The surface this binder covers is a stretch of neighbouring β-strands, with a short tail at the end of the chain, where lysines sit among small polar and hydrophobic side chains. It belongs to a DUF481 domain-containing protein from Gammaproteobacteria, and the sequence may be just one domain of it.

Target: MLARAAGNYVWKISDTTTFSEELTIDAGQDSTISKSVTGLKSQVAGNLATKLTLTIKNTSDVPPGVEKTDTETAVTLVYGF

The binder is a 125-residue nanobody, numbered sequentially along its chain.

Starting design: QVQLVESGGGSVQAGGSLRLSCAASGSTSSIFAYGWFRQAPGKEREGVAALDRLFGDPYYANSVKGRFTVSLDNAKNTVYLQMNSLKPEDTALYYCAASDRDDFYLLSEETYDYWGQGTQVTVSA

Structure prediction before any mutation:
Amino acid sequence: MLARAAGNYVWKISDTTTFSEELTIDAGQDSTISKSVTGLKSQVAGNLATKLTLTIKNTSDVPPGVEKTDTETAVTLVYGF
Amino acid sequence: QVQLVESGGGSVQAGGSLRLSCAASGSTSSIFAYGWFRQAPGKEREGVAALDRLFGDPYYANSVKGRFTVSLDNAKNTVYLQMNSLKPEDTALYYCAASDRDDFYLLSEETYDYWGQGTQVTVSA
């Protein structure tokens, strides 16, 4: 049986800075993948923002020698209109 | 790895409304942004609306601002484009697009790697 649950929380800390948290759970027949993405976006000018993200992914059933938890961080620029 | 299927296109008279849907499947948890694009005959494809999945902020082309609304049902991996007060100049083939990159310009075609086949919207006077 395949199922998905997802939740998202957004907090506008200020006019220029936004925090976000997203949680997703993808349940499959053989394994469940849980993912957390934490973000901080700060507007620097007009349509330009910087974004910091932390992604944590956990896979419940993995082959031997494979880590269940993966972590990734990123700093990016986001262009809007 | 990500598949996008648009639906909801059709013919309406000017002033009418349509809602487009885009169902995403595959590696959707890696998707960072969704966008709607359109191409009228003889014109370049242009960005219409976009949504940053993580922060939920919508972006719109000036030509559709106030008339179109983009939204996301994250649990269903479905993005919507509600089009109100339609005009004949809105006639185009509408595409859903998705990006798994975290550095992009939201209404630029170059930001998006995954594309649907498009759904036709026709607005008659």

Every structure and binding change here comes from a computer prediction, not an experiment. Each variant is compared with the baseline, the best design so far. Edited positions always belong to the binder, which starts without a reliable docked position and so has no contacts we can trust.

Is Y to N at position 105, in CDR3, expected to increase affinity?

Result: No, little change is expected. The smaller polar side chain leaves the binder's placement uncertain, and the baseline stays.

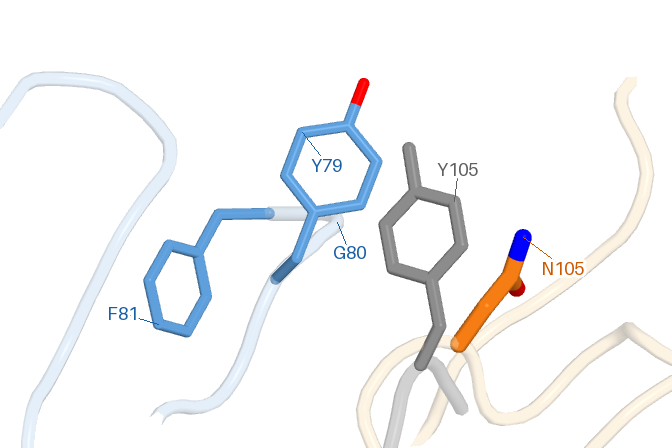
Y to N at 105 near target Y79, G80 and F81, with the old side chain gray, the new one orange and target residues blue. These views use one predicted model apiece and draw its polar contacts as dashes; the text goes by what most predictions agree on, which may be fewer bonds.

Could S to G at position 30 (CDR1), with D to R at 57 (CDR2), weaken the interaction?

Result: Yes, it likely does. One edit adds flexibility and the other reverses a charge, but their effects can't be separated. Both are dropped.

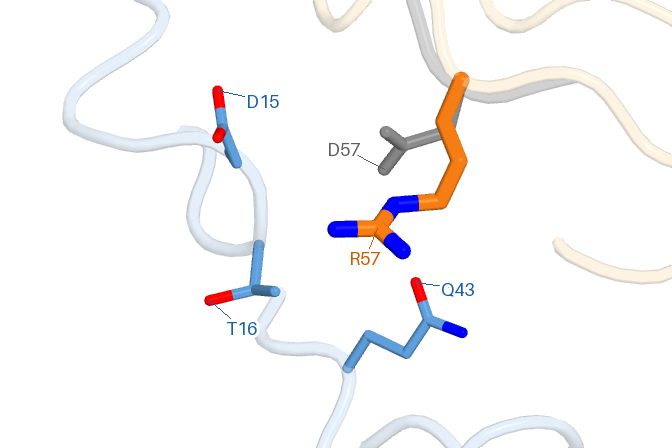
D to R at 57 near target D15, T16 and Q43, with the old binder overlaid on the new pose.

Does F to Y at position 32 (CDR1), with Y to Q at 105, weaken predicted binding?

Result: No, it looks unaffected. These more polar side chains bring no dependable docking, and neither is kept.

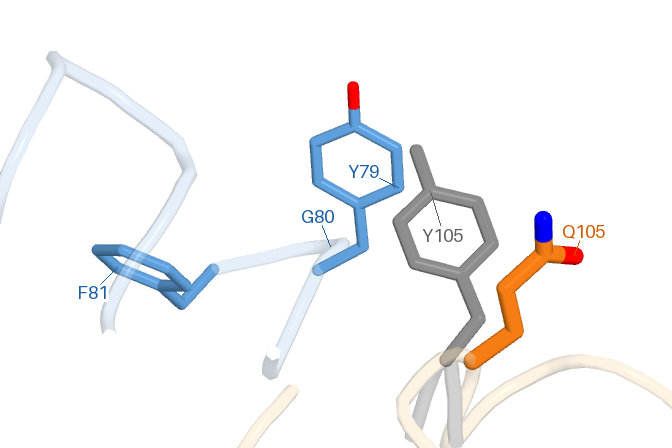
Y to Q at 105 near target Y79, G80 and F81.

Is L to K at position 54 (CDR2), with Y to P at 105, expected to enhance or reduce affinity?

Result: A reduction is expected. The added charge or proline's constrained backbone could be responsible, but there are no trustworthy contacts to tell us.

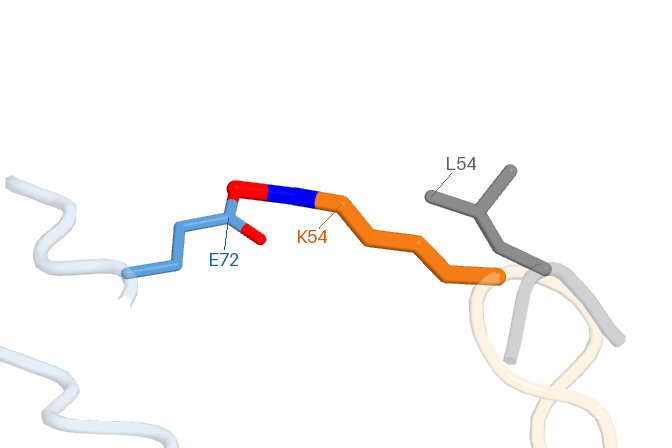
L to K at 54 near target E72, with the old binder overlaid on the new pose.

Is F to D at position 32, with F to I at 55 (CDR2), expected to increase affinity?

Result: No, a decrease is expected. Two aromatic rings go at once, so neither loss can take the blame alone.

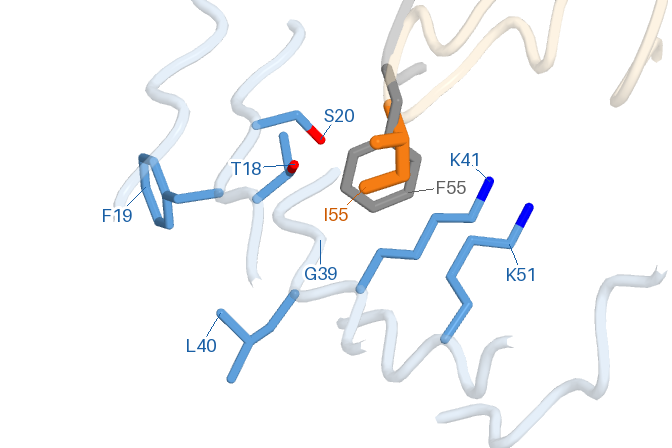
F to I at 55 near target T18, S20, K41 and K51.

Could F to Y at both positions 32 and 55 weaken the interaction?

Result: Yes, it likely does. Y32 appeared in an earlier neutral pair, which casts some suspicion on Y55.

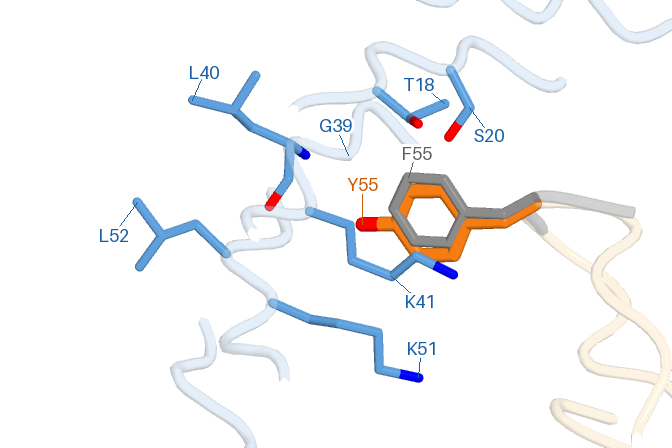
F to Y at 55 near target T18, G39, K41 and K51.

Does S to E at position 29, in CDR1, weaken predicted binding?

Result: No, it looks about the same. The extra negative charge doesn't settle the binder into place and isn't kept.

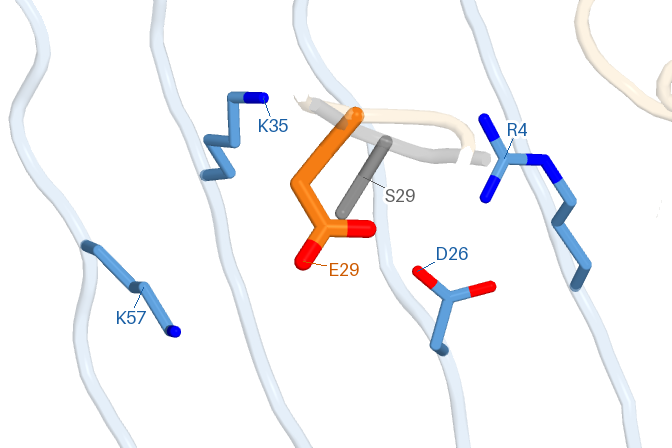
S to E at 29 near target R4, D26, K35 and K57.

Is F to Y at position 55, with D to N at 103 (CDR3), expected to enhance or reduce affinity?

Result: A reduction is expected. Y55 again features in a losing pair, though the lost charge at 103 may also matter.

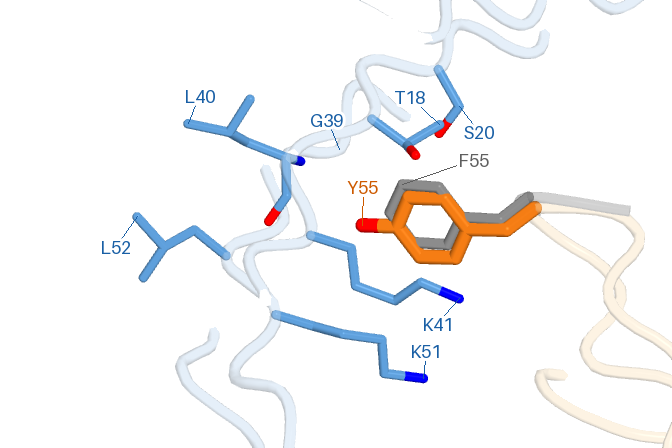
F to Y at 55 beside target S20, G39, L40 and K41.

Is F to L at position 55 expected to increase affinity?

Result: No, a decrease is expected. This edit stands alone, suggesting that hydrophobicity is not enough here and the ring's shape matters. The starting design remains the baseline.

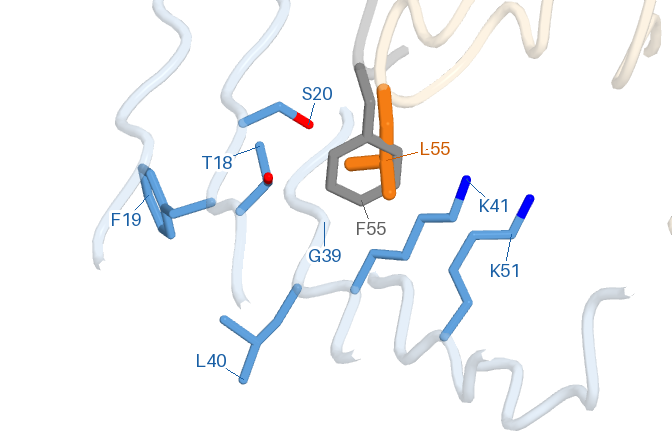
F to L at 55 near target T18, S20, G39 and K51.

Could G to D at position 56, in CDR2, weaken the interaction?

Result: Unlikely; it should strengthen it, and this becomes the baseline. The binder now takes a defined position, yet D56 makes no consistent target contact. Replacing flexible glycine may steady the loop, though the contacts don't show why.

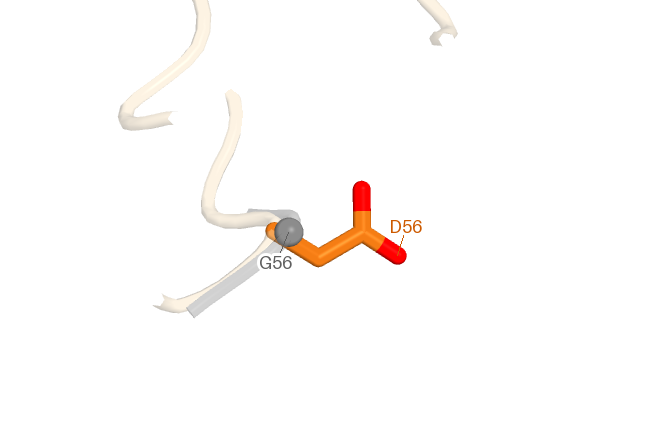
G to D at 56, with no target residue close enough to draw.

Does F to D at position 104, in CDR3, weaken predicted binding? F104 rests against target L48, L77, V78 and Y79, and its backbone hydrogen-bonds to that of Y79.

Result: Yes, it does, and the docking becomes uncertain again. A short, charged side chain is probably a poor partner for this hydrophobic patch.

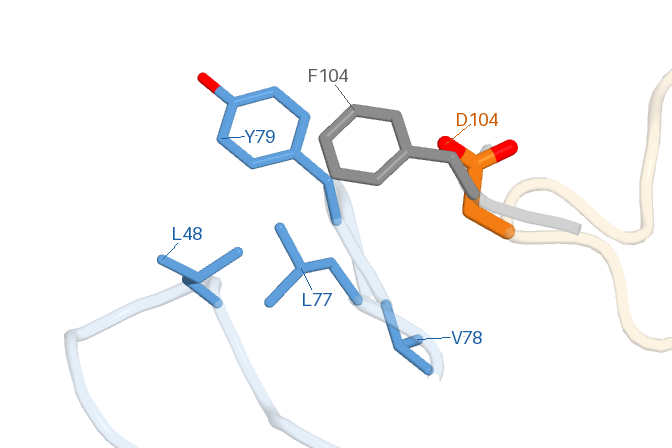
F to D at 104 near target L48, L77, V78 and Y79.

Is F to Y at position 55, on its own, expected to enhance or reduce affinity? F55 lies against target T18, S20, G39, L40, K41 and K51.

Result: A large reduction is expected, and the defined pose is lost. Target G39 has no side chain, which probably leaves a hollow that phenylalanine fits. Tyrosine's hydroxyl may crowd it, while the earlier leucine may fill it poorly.

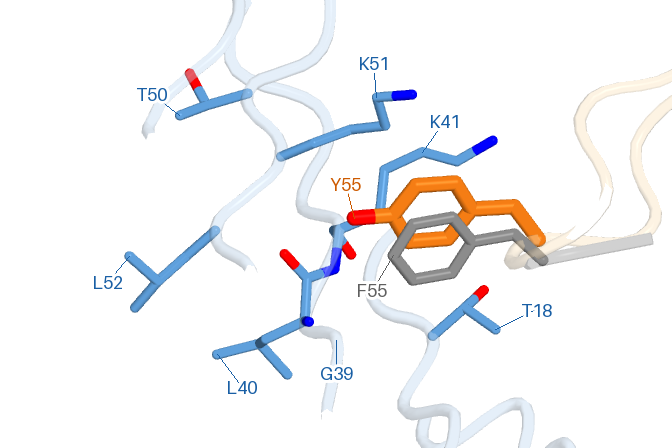
F to Y at 55 near target G39, K41 and K51, with the variant overlaid on the earlier design's pose.

Is Y to R at position 59, in CDR2, expected to increase affinity? Y59 touches target V78 and G80.

Result: No, little change is expected, so Y59 stays. R59 leans on target F81 but brings positive charge near K41. Elsewhere, binder N74 gains hydrogen bonds to target R4 and contact with A6. Gains and costs may cancel.

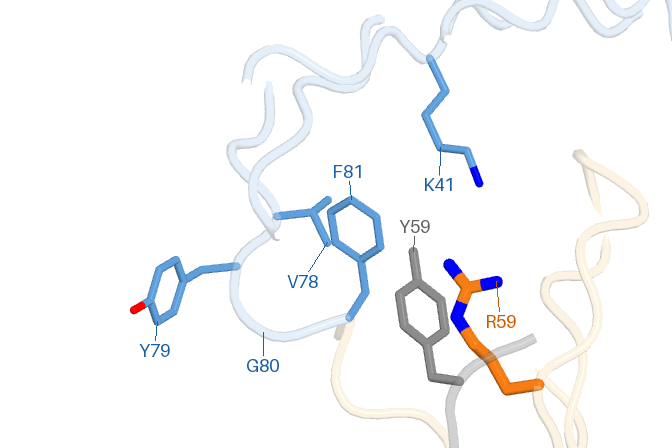
Y to R at 59 near target K41, V78, G80 and F81.

Could F to I at position 55, with F to Y at 104, weaken the interaction? F55 covers the area around target G39, and F104 the patch around V78.

Result: Yes, it likely weakens it greatly, leaving no reliable pose. The loss fits the other replacements of F55, so it says little about Y104 alone.

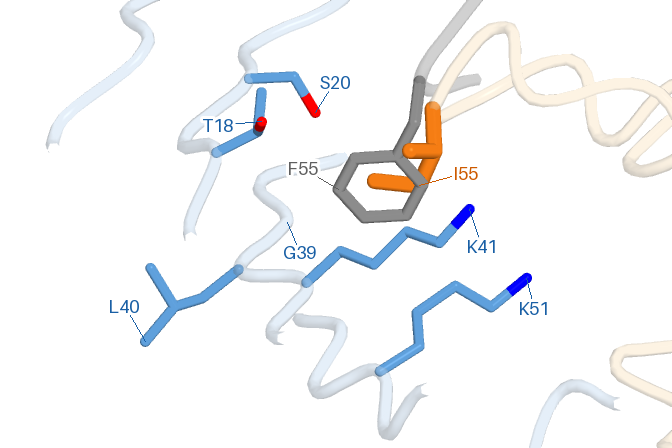
F to I at 55 near target T18, G39, K41 and K51.

Does D to E at position 102, with L to G at 107, both in CDR3, weaken predicted binding? D102 forms a salt bridge with target K51 and hydrogen-bonds to and rests on T76. L107 has no consistent contact.

Result: No, it strengthens it greatly, and both edits join the baseline. E102 only grazes target K51 and T76, and G107 just brushes F81. The gains lie elsewhere: binder A50 and A61 meet target F81, and binder D52 forms a salt bridge with K41, though Y59 leaves V78. The binder seems to reseat itself, and neither edit can claim that alone.

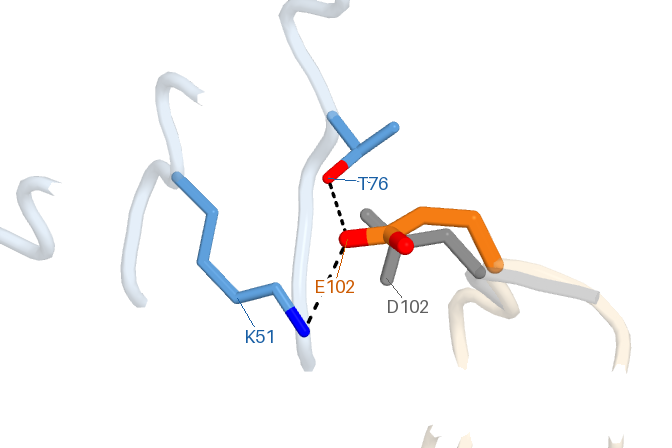
D to E at 102 beside target K51 and T76.

Is L to A at position 106, in CDR3, expected to enhance or reduce affinity? L106 touches target V78 and shares a backbone hydrogen bond with Y79.

Result: An enhancement is expected, and the edit is kept. A106 retains the backbone bond and nestles against target G80 and F81. Binder Y59 regains V78, and E102 hydrogen-bonds to K51 and T53, while binder A50 loses F81 and L54 loses S20. Less bulk probably lets the loops settle closer.

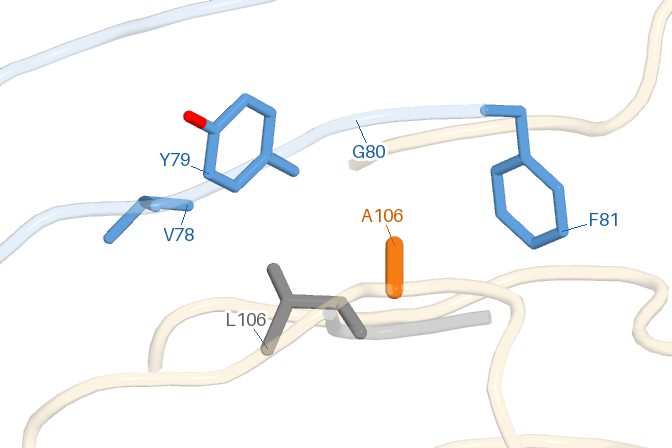
L to A at 106 beside target V78, Y79, G80 and F81.

Is Y to I at position 105, with T to S at 111 (CDR3), expected to increase affinity? Y105 lies against target Y79, while T111 has no lasting contact.

Result: Yes, an increase is expected, and both are carried forward. I105 still touches Y79, and S111 makes no steady contact either. Isoleucine's preference for strand geometry may help, but the contacts don't explain the gain or assign it to one edit.

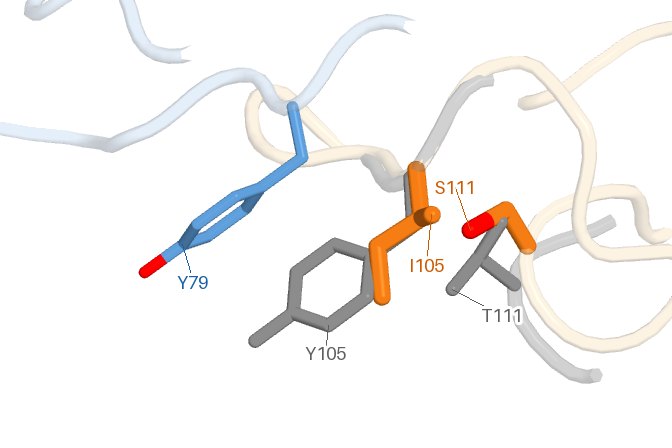
Y to I at 105 and T to S at 111, shown with target Y79.

Could F to D at both positions 32 and 104 weaken the interaction? F32 has no consistent contact, while F104 touches target V78 and bonds to the Y79 backbone.

Result: Yes, it likely does, and both are dropped. D32 gains a salt bridge with target K51. D104 keeps the backbone bond but loses V78, and binder E102 loses its bonds to K51 and T53. Lost hydrophobic packing is a plausible cause.

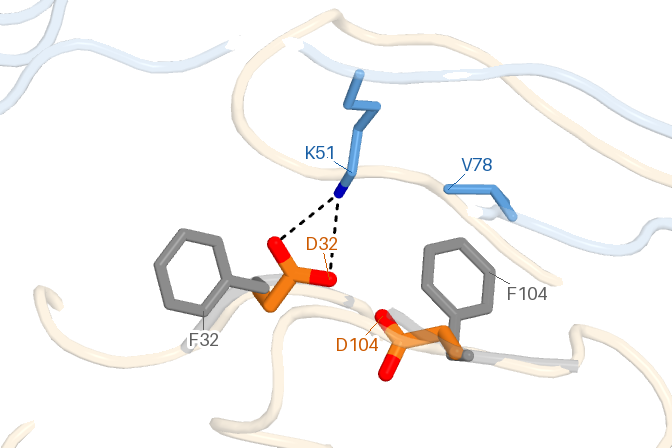
F to D at 104 and 32, shown with target K51 and V78.

Does F to D at position 32 alone weaken predicted binding? F32 doesn't steadily engage the target.

Result: No, it looks unaffected, and the baseline stays. D32 forms no lasting contact this time, and binder E102 loses its bond to target T53. This points to D104 as the main liability in the previous pair.

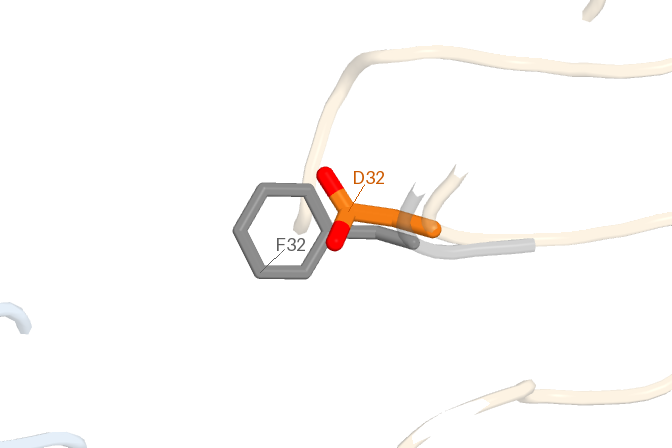
F to D at 32, with no target residue close enough to draw.

The best design carries D56, E102, I105, A106, G107 and S111. It is predicted to bind far better than the start, with a confidently modelled interface.

Final design: QVQLVESGGGSVQAGGSLRLSCAASGSTSSIFAYGWFRQAPGKEREGVAALDRLFDDPYYANSVKGRFTVSLDNAKNTVYLQMNSLKPEDTALYYCAASDREDFIAGSEESYDYWGQGTQVTVSA

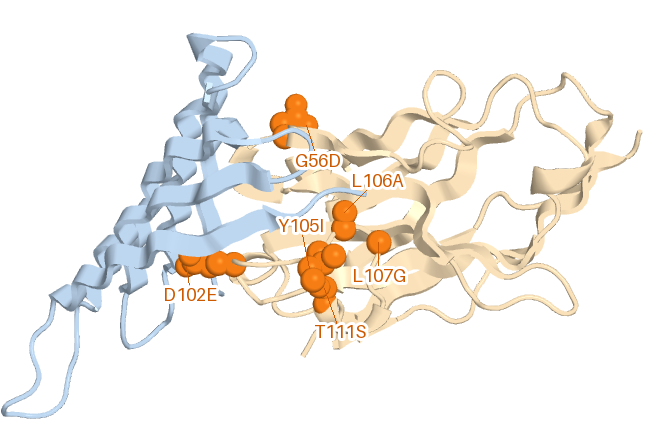
The final complex, with the target pale blue, the binder pale orange and side chains that differ from the start as orange spheres.

So what does this target want? The predictions favor phenylalanine at binder position 55, over target G39 and between K41 and K51. Acidic residues complement those lysines: binder D52 pairs with both, and D57 with K41. Nearby, binder R53 pairs with target E22, and L54 rests on E22 and V37. Aspartate is favored over glycine at 56, where the final model shows a backbone-mediated hydrogen bond to target K12.

In CDR3, the predictions favor backbone pairing with target Y79 through positions 104 and 106, with a hydrophobic ring at 104 against V78 and a small alanine at 106. I105 covers Y79, E102 reaches K51, T53 and T76, and binder Y59, A61 and A106 gather around target F81. E102 with G107, and I105 with S111, are supported only as pairs.

The models argue against tyrosine or aliphatic replacements for F55, aspartate at 104 and leucine's bulk at 106. The charges tried at 29, 32 and 59 bring no predicted gain on their own.